Computed edits to an antibody Fv against a DUF2513 domain-containing protein

The surface covered by this antibody is mixed. One side is a helix rich in acidic residues, interrupted by a tyrosine and a histidine. The other is a greasy patch of aromatic side chains beside the flexible start of the chain. The target is a DUF2513 domain-containing protein from Ligilactobacillus, and the sequence shown may be only one domain of it. Every structure and every outcome described here was computed; nothing was measured at the bench.

Target sequence: MKLNWDCFYNVLQTIEQHSTTTSNLPFSIFGDLQKEYGKDQVEYCLHQAYEADLLIGDDPFDAQGNFISTSDLSLKGHQFLADQDHNKE

Starting Fv, heavy chain (HC) then light chain (LC), each numbered sequentially: VH: EVQLVESGGGLVQPGGSLRLSCAASGFNFRFSSIHWVRQAPGKGLEWVARILLFVDATRYADSVKGRFTISADTSKNTAYLQMNSLRAEDTAVYYCARRELFGDDTIDTLDYWGQGTLVTVSS VL: DIQMTQSPSSLSASVGDRVTITCRASQDVRSYRYDTLAWYQQKPGKAPKLLIYWKDTLESGVPSRFSGSGSGTDFTLTISSLQPEDFATYYCQQYRNHRYTFGQGTKVEIK

Computed backbone of the complex, before any changes:
Amino acid sequence: MKLNWDCFYNVLQTIEQHSTTTSNLPFSIFGDLQKEYGKDQVEYCLHQAYEADLLIGDDPFDAQGNFISTSDLSLKGHQFLADQDHNKE
Amino acid sequence: EVQLVESGGGLVQPGGSLRLSCAASGFNFRFSSIHWVRQAPGKGLEWVARILLFVDATRYADSVKGRFTISADTSKNTAYLQMNSLRAEDTAVYYCARRELFGDDTIDTLDYWGQGTLVTVSS
Amino acid sequence: DIQMTQSPSSLSASVGDRVTITCRASQDVRSYRYDTLAWYQQKPGKAPKLLIYWKDTLESGVPSRFSGSGSGTDFTLTISSLQPEDFATYYCQQYRNHRYTFGQGTKVEIK
């Protein structure tokens, strides 16, 4: 599956907007993104965000592709979003 | 067209240091990862390190962790491998290779490779 | 790390033969929904060339005589009709979770 940049950016933004003092965000936080990009693209973006060290927890998916949970952004994840916001300005 | 050109190889004594460069052109450097893969004379391929250029995220093989540092300068479209505390077993041809991460033609592994640069660690 | 073991280490075959190379991983190479396995060809004095990724997806410009198969831990590269230009060493590679490992290589000699 090919990685969509806009979906990838919006997945990270959505995690940031829903972050709390606890990890383990449900997949339902991506509801609007699933409607726009489809479930498979959102899941792939989330998995690739993990592989890019942008999340603090474990892989959101098991080896069969079943969602487990997603964690909060890592420092690199926060820096990535901050850098993209500056580029937009 | 995609090009990757390695440089900086040479002869170095054990315990010494060397810095390799990988000059890239023909693709969106920031939206790629750059990998170093080495091949000792007469031996197979060994992955060494990679950097995700859009976030500066790095990973290393256990055999080089703590001694090698991968980095990049996106303004020069160039990746680097700083090799410290070199040992005889680090003798190899060092290739840089890319994986495109974003876009319509993304490939999920190393699709373009440079020609390699030889590093010899010998007394 | 996931260990990759290729078999055989070398083989000799005639032009036109069907050639099969196997690759076994010490653990499952699936990530998300994909078998994160690739095959590379390397000719003497040259850089490796990607042939196949995601187990069975042929890279652009690679002849259709090359194919990949397998699942989980056991994978196969097949050359359906060996050509003189296929004399090379072949490597499998897993790329699960950004920790890449290569098989030790299989040298194919045309005789």

In the starting model, HC Phe54 sat against target Phe8 and Phe80, and HC Phe102 against Leu3, Trp5 and Phe8. The LC faced the acidic helix, with Arg33 in salt bridges to target Asp40 and Glu43. Each variant below was built on the best sequence so far, called the parent sequence.

The first variant combined HC Leu52His/Phe54Tyr with LC Tyr32Ala/Arg33Lys. In the parent sequence, HC Leu52 touched target Ala52 and HC Phe54 touched Phe8 and Phe80. LC Tyr32, in CDR-L1, lay against Glu43, Tyr44, His47, Phe61 and Gly65, and LC Arg33 bridged to Asp40 and Glu43. The set was predicted to be strongly deleterious, and the parent sequence stayed. No reliable placement emerged, so there were no new contacts to read. Replacing a large aromatic ring with alanine at LC 32 may have contributed, but the four edits cannot be separated.

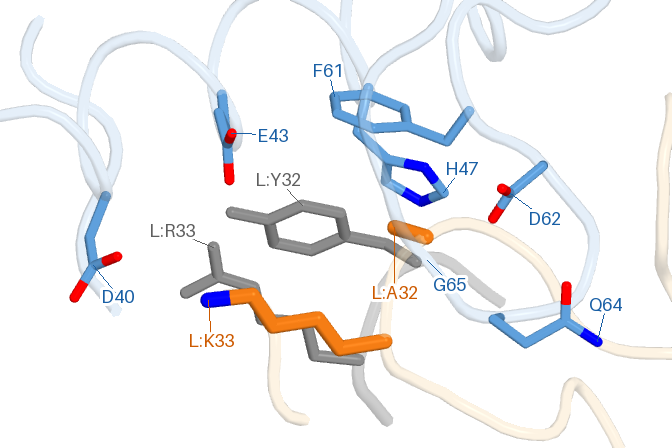
Close-up of LC Tyr32Ala and Arg33Lys near target Asp40, Glu43, His47, Phe61, Asp62, Gln64 and Gly65, with old side chains gray, new ones orange and target residues blue. Each close-up shows one of several predicted models, with close polar atoms joined by dashes; the text follows the consensus of the predictions, so the two can differ.

Next came HC Phe31Leu/Asp108Tyr. Phe31, in CDR-H1, rested on target Trp5, while Asp108, in CDR-H3, hydrogen-bonded to Tyr44. Predicted binding was greatly reduced, so neither edit was kept. The model did not settle on a dependable pose, and the old contacts alone do not say which edit was at fault.

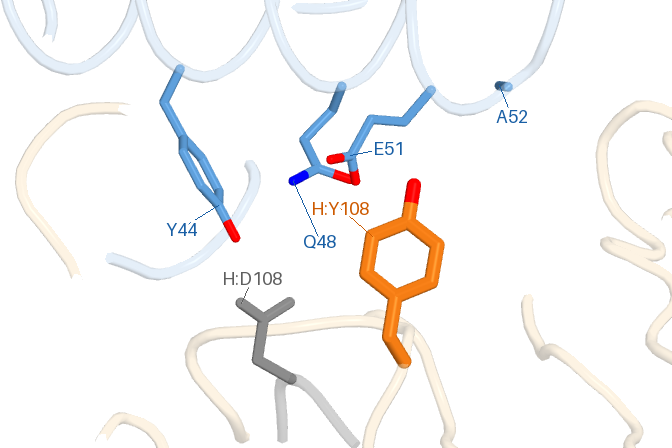
Close-up of HC Asp108Tyr, with the variant laid onto the earlier design's pose, near target Tyr44, Gln48, Glu51 and Ala52.

Another variant paired HC Gly103Glu with LC Tyr34Met. Gly103 only grazed target Lys2 and Leu3, and LC Tyr34 lay against Tyr44. This variant was expected to be a much weaker binder, and the parent sequence was retained. Again the pose was unreliable. Methionine gave up an aromatic ring beside Tyr44, but the contacts do not explain so large a loss.

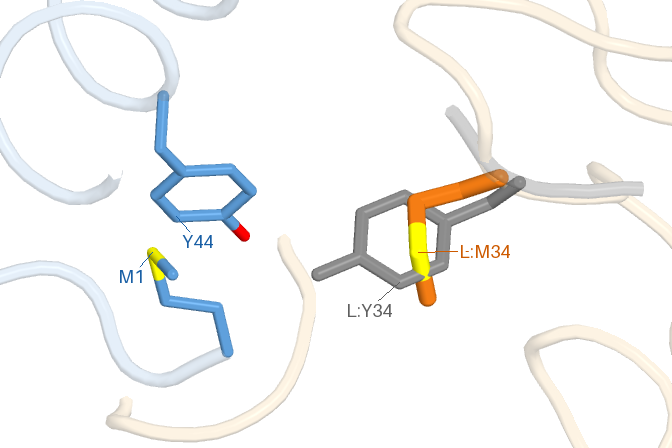
Close-up of LC Tyr34Met near target Met1 and Tyr44.

HC Asp108Tyr was then tried with LC Tyr95Lys. Asp108 still hydrogen-bonded to target Tyr44, and LC Tyr95, in CDR-L3, had no steady contact. The pair was predicted to stabilize the complex by a large margin, and both edits were carried forward. The pose shifted: Tyr108 hydrogen-bonded to His47 and lay against His47 and Glu51, while LC Lys95 formed a salt bridge with Glu51. A likely reason is that a positive charge and a large aromatic side chain suited this part of the helix better than what they replaced, though the two effects were not separated.

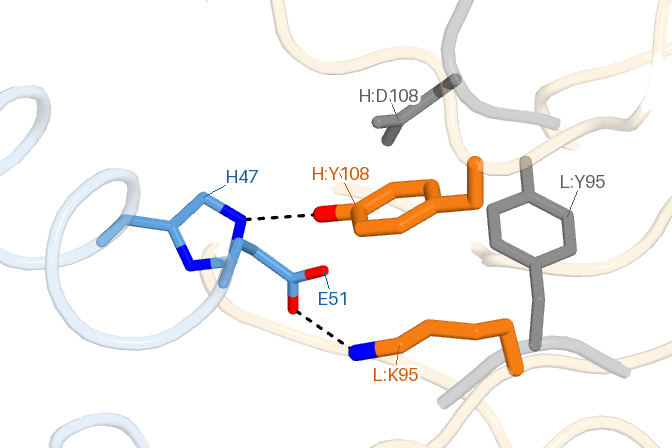
Close-up of HC Asp108Tyr and LC Tyr95Lys, with the old binder laid onto the new pose, near target His47 and Glu51.

From that parent sequence, a variant took HC Arg30Asp with LC Tyr32His/Arg33Lys/Lys95Ser. HC Arg30 had bridged to target Glu89 and LC Lys95 to Glu51. LC Tyr32 lay against Glu43, Tyr44, His47 and Phe61, and LC Arg33 made no steady contact. The outcome was a large predicted loss, and nothing was kept. No trustworthy pose was found. The combination removed two positive charges that had faced acidic residues, which probably hurt.

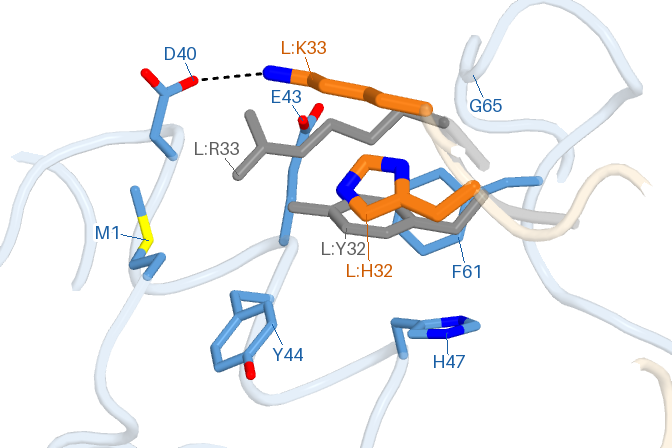
Close-up of LC Tyr32His and Arg33Lys near target Met1, Asp40, Glu43, Tyr44, His47, Phe61 and Gly65.

A further set was HC Ala57Glu/Gly103Leu/Thr106Ser with LC Tyr32Phe. Ala57 touched target Asp53, the backbone of Gly103 hydrogen-bonded to Tyr44, and Thr106 contacted His47 and hydrogen-bonded to Gln48. LC Tyr32 held its aromatic contacts and a backbone-to-backbone bond with Gly65. Predicted binding was much reduced, and the parent sequence stood. LC Phe32 kept all of its predecessor's contacts, whereas Ser106 lost steady contact and Leu103 only brushed Tyr44. Glu57 touched Asp53 and Lys76. Placing an acid beside Asp53 may have been unfavorable, but the edits came together.

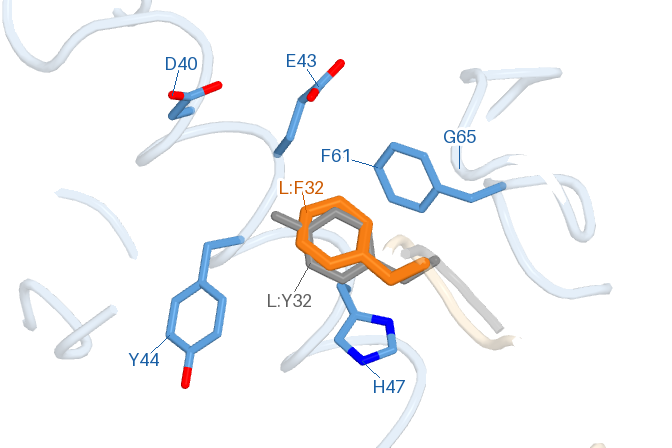
Close-up of LC Tyr32Phe near target Asp40, Glu43, Tyr44, His47, Phe61 and Gly65.

HC Arg59Ile/Thr106Ser followed. Arg59, in CDR-H2, formed a salt bridge with target Asp53; Thr106 touched His47 and hydrogen-bonded to Gln48. The variant was predicted to be deleterious, plainly but not drastically, and was set aside. Ile59 hardly met Asp53, while Ser106 hydrogen-bonded to His47 instead. An uncharged side chain cannot replace a salt bridge, which is a plausible part of the loss.

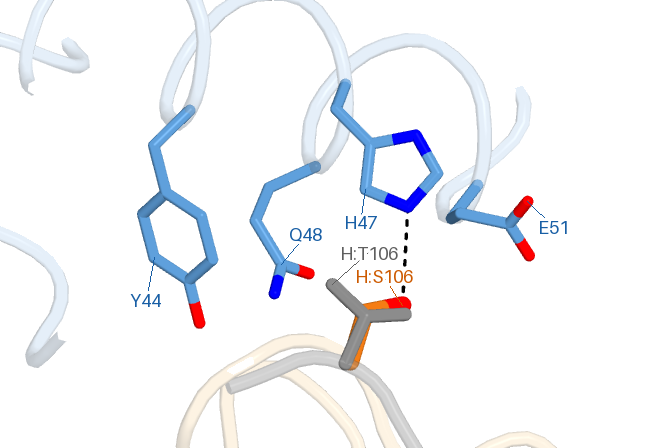
Close-up of HC Thr106Ser near target Tyr44, His47, Gln48 and Glu51.

LC Tyr32Phe was next tested alone. The tyrosine's ring lay against target Glu43, Tyr44, His47 and Phe61, and its backbone paired with that of Gly65. The edit was predicted to be neutral, and the parent sequence was left as it was. Phe32 reproduced every one of those contacts, which suggests that the ring mattered more here than the hydroxyl.

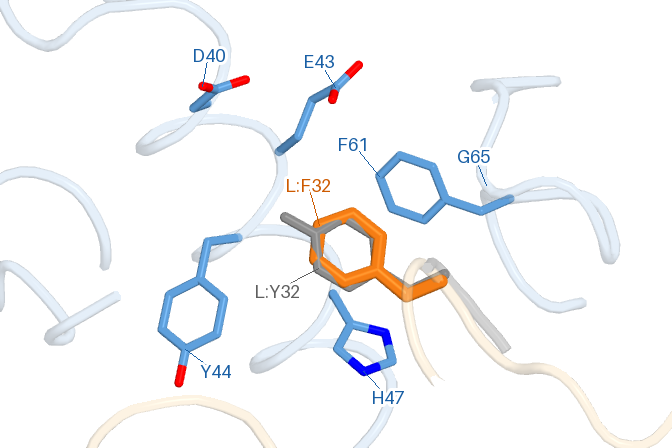
Close-up of LC Tyr32Phe, tested alone, near target Asp40, Glu43, Tyr44, His47, Phe61 and Gly65.

The same LC Tyr32Phe returned with HC Phe31Ile/Asp105Lys/Tyr108Lys. Phe31 rested on target Trp5, Asp105 hydrogen-bonded to the backbone of Met1, and Tyr108 engaged His47 and Glu51. LC Tyr32 made the contacts just described. The complex was predicted to be strongly destabilized, and no edit was adopted. All three new HC residues lost steady contact, while LC Phe32 kept its own. The loss of those HC contacts is the likely cause, without showing which mattered most.

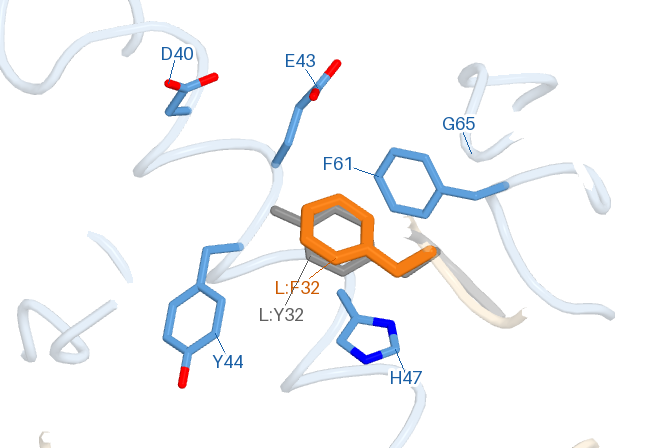
Close-up of LC Tyr32Phe, from the variant with three HC edits, near target Asp40, Glu43, Tyr44, His47, Phe61 and Gly65.

Another combination was HC Phe31Leu/Leu52Val with LC Arg30Tyr/Tyr32Phe. HC Phe31 touched target Trp5, and HC Leu52 touched Ala52 and Asp53. LC Arg30 hydrogen-bonded to the backbone of Ala63 and lay against that residue, while LC Tyr32 held its usual aromatic site. Predicted binding was improved, and all four edits entered the parent sequence. Leu31 still met Trp5, Val52 kept Ala52, and LC Tyr30 covered Ala63 and Gln64. LC Phe32 kept its side-chain contacts but lost the backbone bond with Gly65. Broader aromatic contact from LC Tyr30 may have helped, but no single edit can be credited.

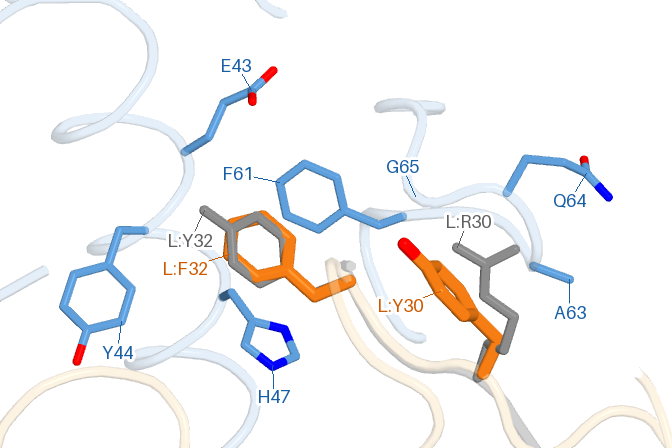
Close-up of LC Tyr32Phe and Arg30Tyr near target Glu43, Tyr44, His47, Phe61, Ala63, Gln64 and Gly65.

The next variant carried HC Arg99Glu/Tyr108Asp and LC Lys95Tyr/His98Asp. HC Arg99 and LC Lys95 both bridged to target Glu51, HC Tyr108 hydrogen-bonded to His47, and LC His98 hydrogen-bonded to Tyr50. It was expected to be a far weaker binder, and the parent sequence was unchanged. No firm pose resulted. Losing two positive charges and adding three acids near Glu51 would be expected to cause repulsion.

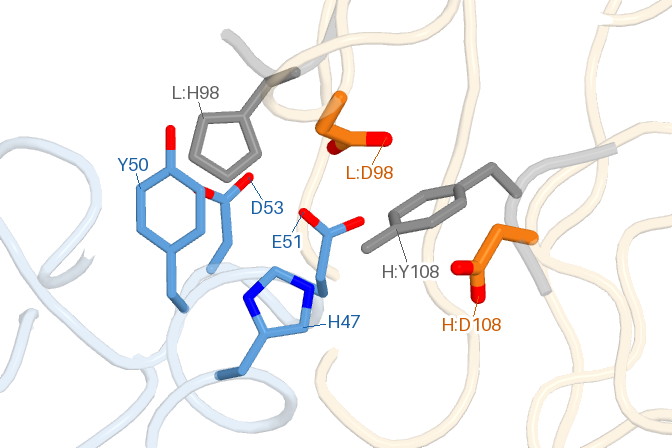
Close-up of LC His98Asp and HC Tyr108Asp, with the variant laid onto the earlier design's pose, near target His47, Tyr50, Glu51 and Asp53.

HC Gly103Gln was tried alone. This CDR-H3 glycine only skimmed target Tyr44. The edit was predicted to be beneficial, and it was carried forward. Gln103 itself made just slight contact with Met1 and Lys2. Elsewhere, HC Arg50 gained a hydrogen bond to the backbone of Glu51 and HC Phe102 a backbone pairing with Leu3, while the HC Arg99 bridge to Glu51 disappeared. The direct contacts do not account for the gain.

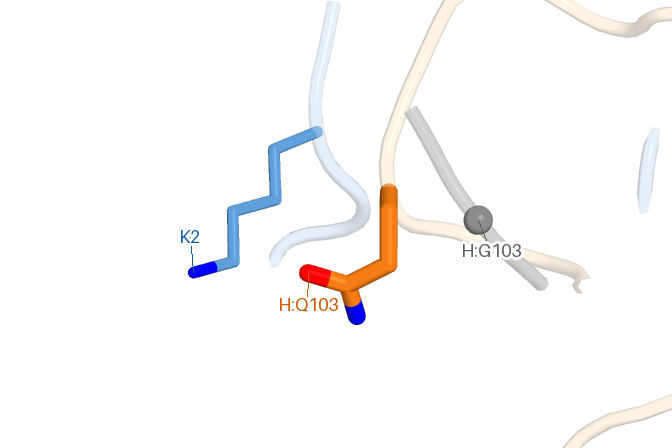
Close-up of HC Gly103Gln near target Lys2.

HC Tyr108Ile was another single edit. Tyr108 hydrogen-bonded to target His47 and lay against it. A large predicted loss followed, and the tyrosine stayed. Ile108 had no steady contact with the target. Isoleucine has neither an aromatic ring nor a hydrogen-bonding side chain, which fits the result.

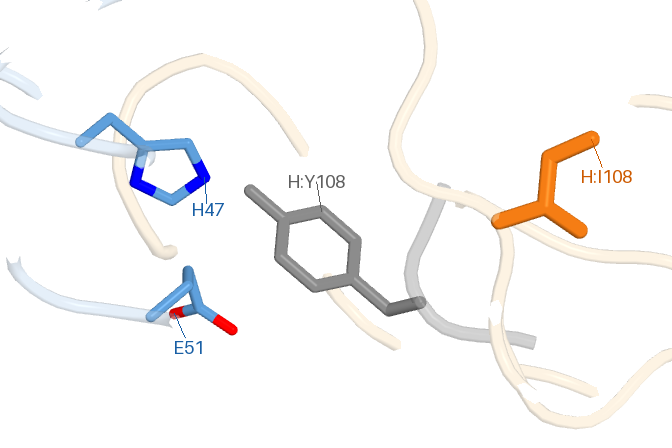
Close-up of HC Tyr108Ile near target His47 and Glu51.

With LC Phe32His, the aromatic residue lying against target Glu43, Tyr44, His47 and Phe61 was replaced. The edit was predicted to be highly deleterious and was dropped. His32 reached only His47 and Phe61. Its smaller, more polar ring probably filled the site less well.

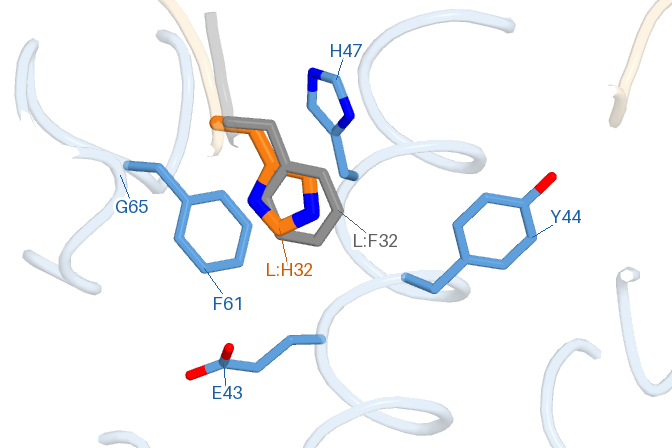
Close-up of LC Phe32His near target Glu43, Tyr44, His47, Phe61 and Gly65.

HC Asp104Ile changed a CDR-H3 residue whose backbone hydrogen-bonded to target Tyr44. The complex was predicted to be strongly destabilized, and Asp104 was kept. Ile104 lay against Tyr44, but the backbone bond was gone, and HC Leu31 lost Trp5. The greasy contact evidently did not compensate, though the contacts do not fully explain the size of the loss.

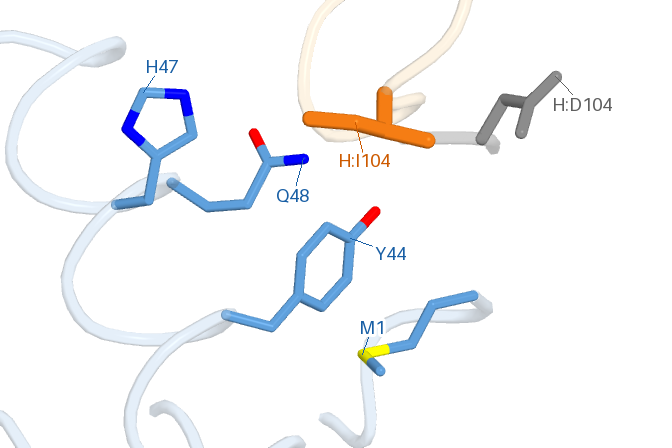
Close-up of HC Asp104Ile, with the old binder laid onto the new pose, near target Met1, Tyr44, His47 and Gln48.

The best design overall was therefore the HC Gly103Gln variant, which was predicted to bind far better than the starting Fv. It also carried HC Phe31Leu/Leu52Val/Asp108Tyr and LC Arg30Tyr/Tyr32Phe/Tyr95Lys.

Final Fv, HC then LC: VH: EVQLVESGGGLVQPGGSLRLSCAASGFNFRLSSIHWVRQAPGKGLEWVARIVLFVDATRYADSVKGRFTISADTSKNTAYLQMNSLRAEDTAVYYCARRELFQDDTIYTLDYWGQGTLVTVSS VL: DIQMTQSPSSLSASVGDRVTITCRASQDVYSFRYDTLAWYQQKPGKAPKLLIYWKDTLESGVPSRFSGSGSGTDFTLTISSLQPEDFATYYCQQKRNHRYTFGQGTKVEIK

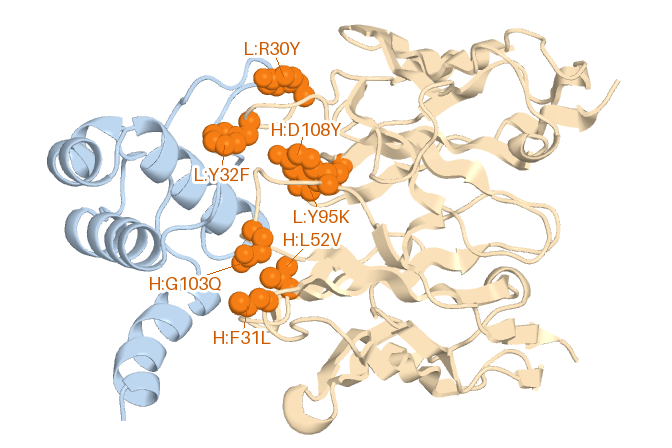
The whole final complex, with the target pale blue, the binder pale orange and the side chains that differ from the start shown as orange spheres.

Taken together, the predictions favor a binder that answers this target's acidic helix with positive charge and its exposed rings with aromatic or greasy side chains. The clearest positions are those tested alone. LC 32 wanted a large aromatic: tyrosine and phenylalanine were about equal, and histidine fell well short. HC 108 favored tyrosine beside target His47 over isoleucine, and lysine and aspartate there appeared only in losing combinations. HC 104 was best left as aspartate, and HC 103 accepted glutamine, for reasons the contacts leave open.

Other lessons are less certain because edits came together. Lysine at LC 95 faced Glu51, and arginine at HC 59 faced Asp53; variants that removed either charge were predicted to be worse. HC 54 kept phenylalanine among Trp5, Phe8 and Phe80, while HC 31 could be leucine or phenylalanine against Trp5. The predictions advise against adding acids near Glu51 and against shrinking the aromatic side chain at LC 32.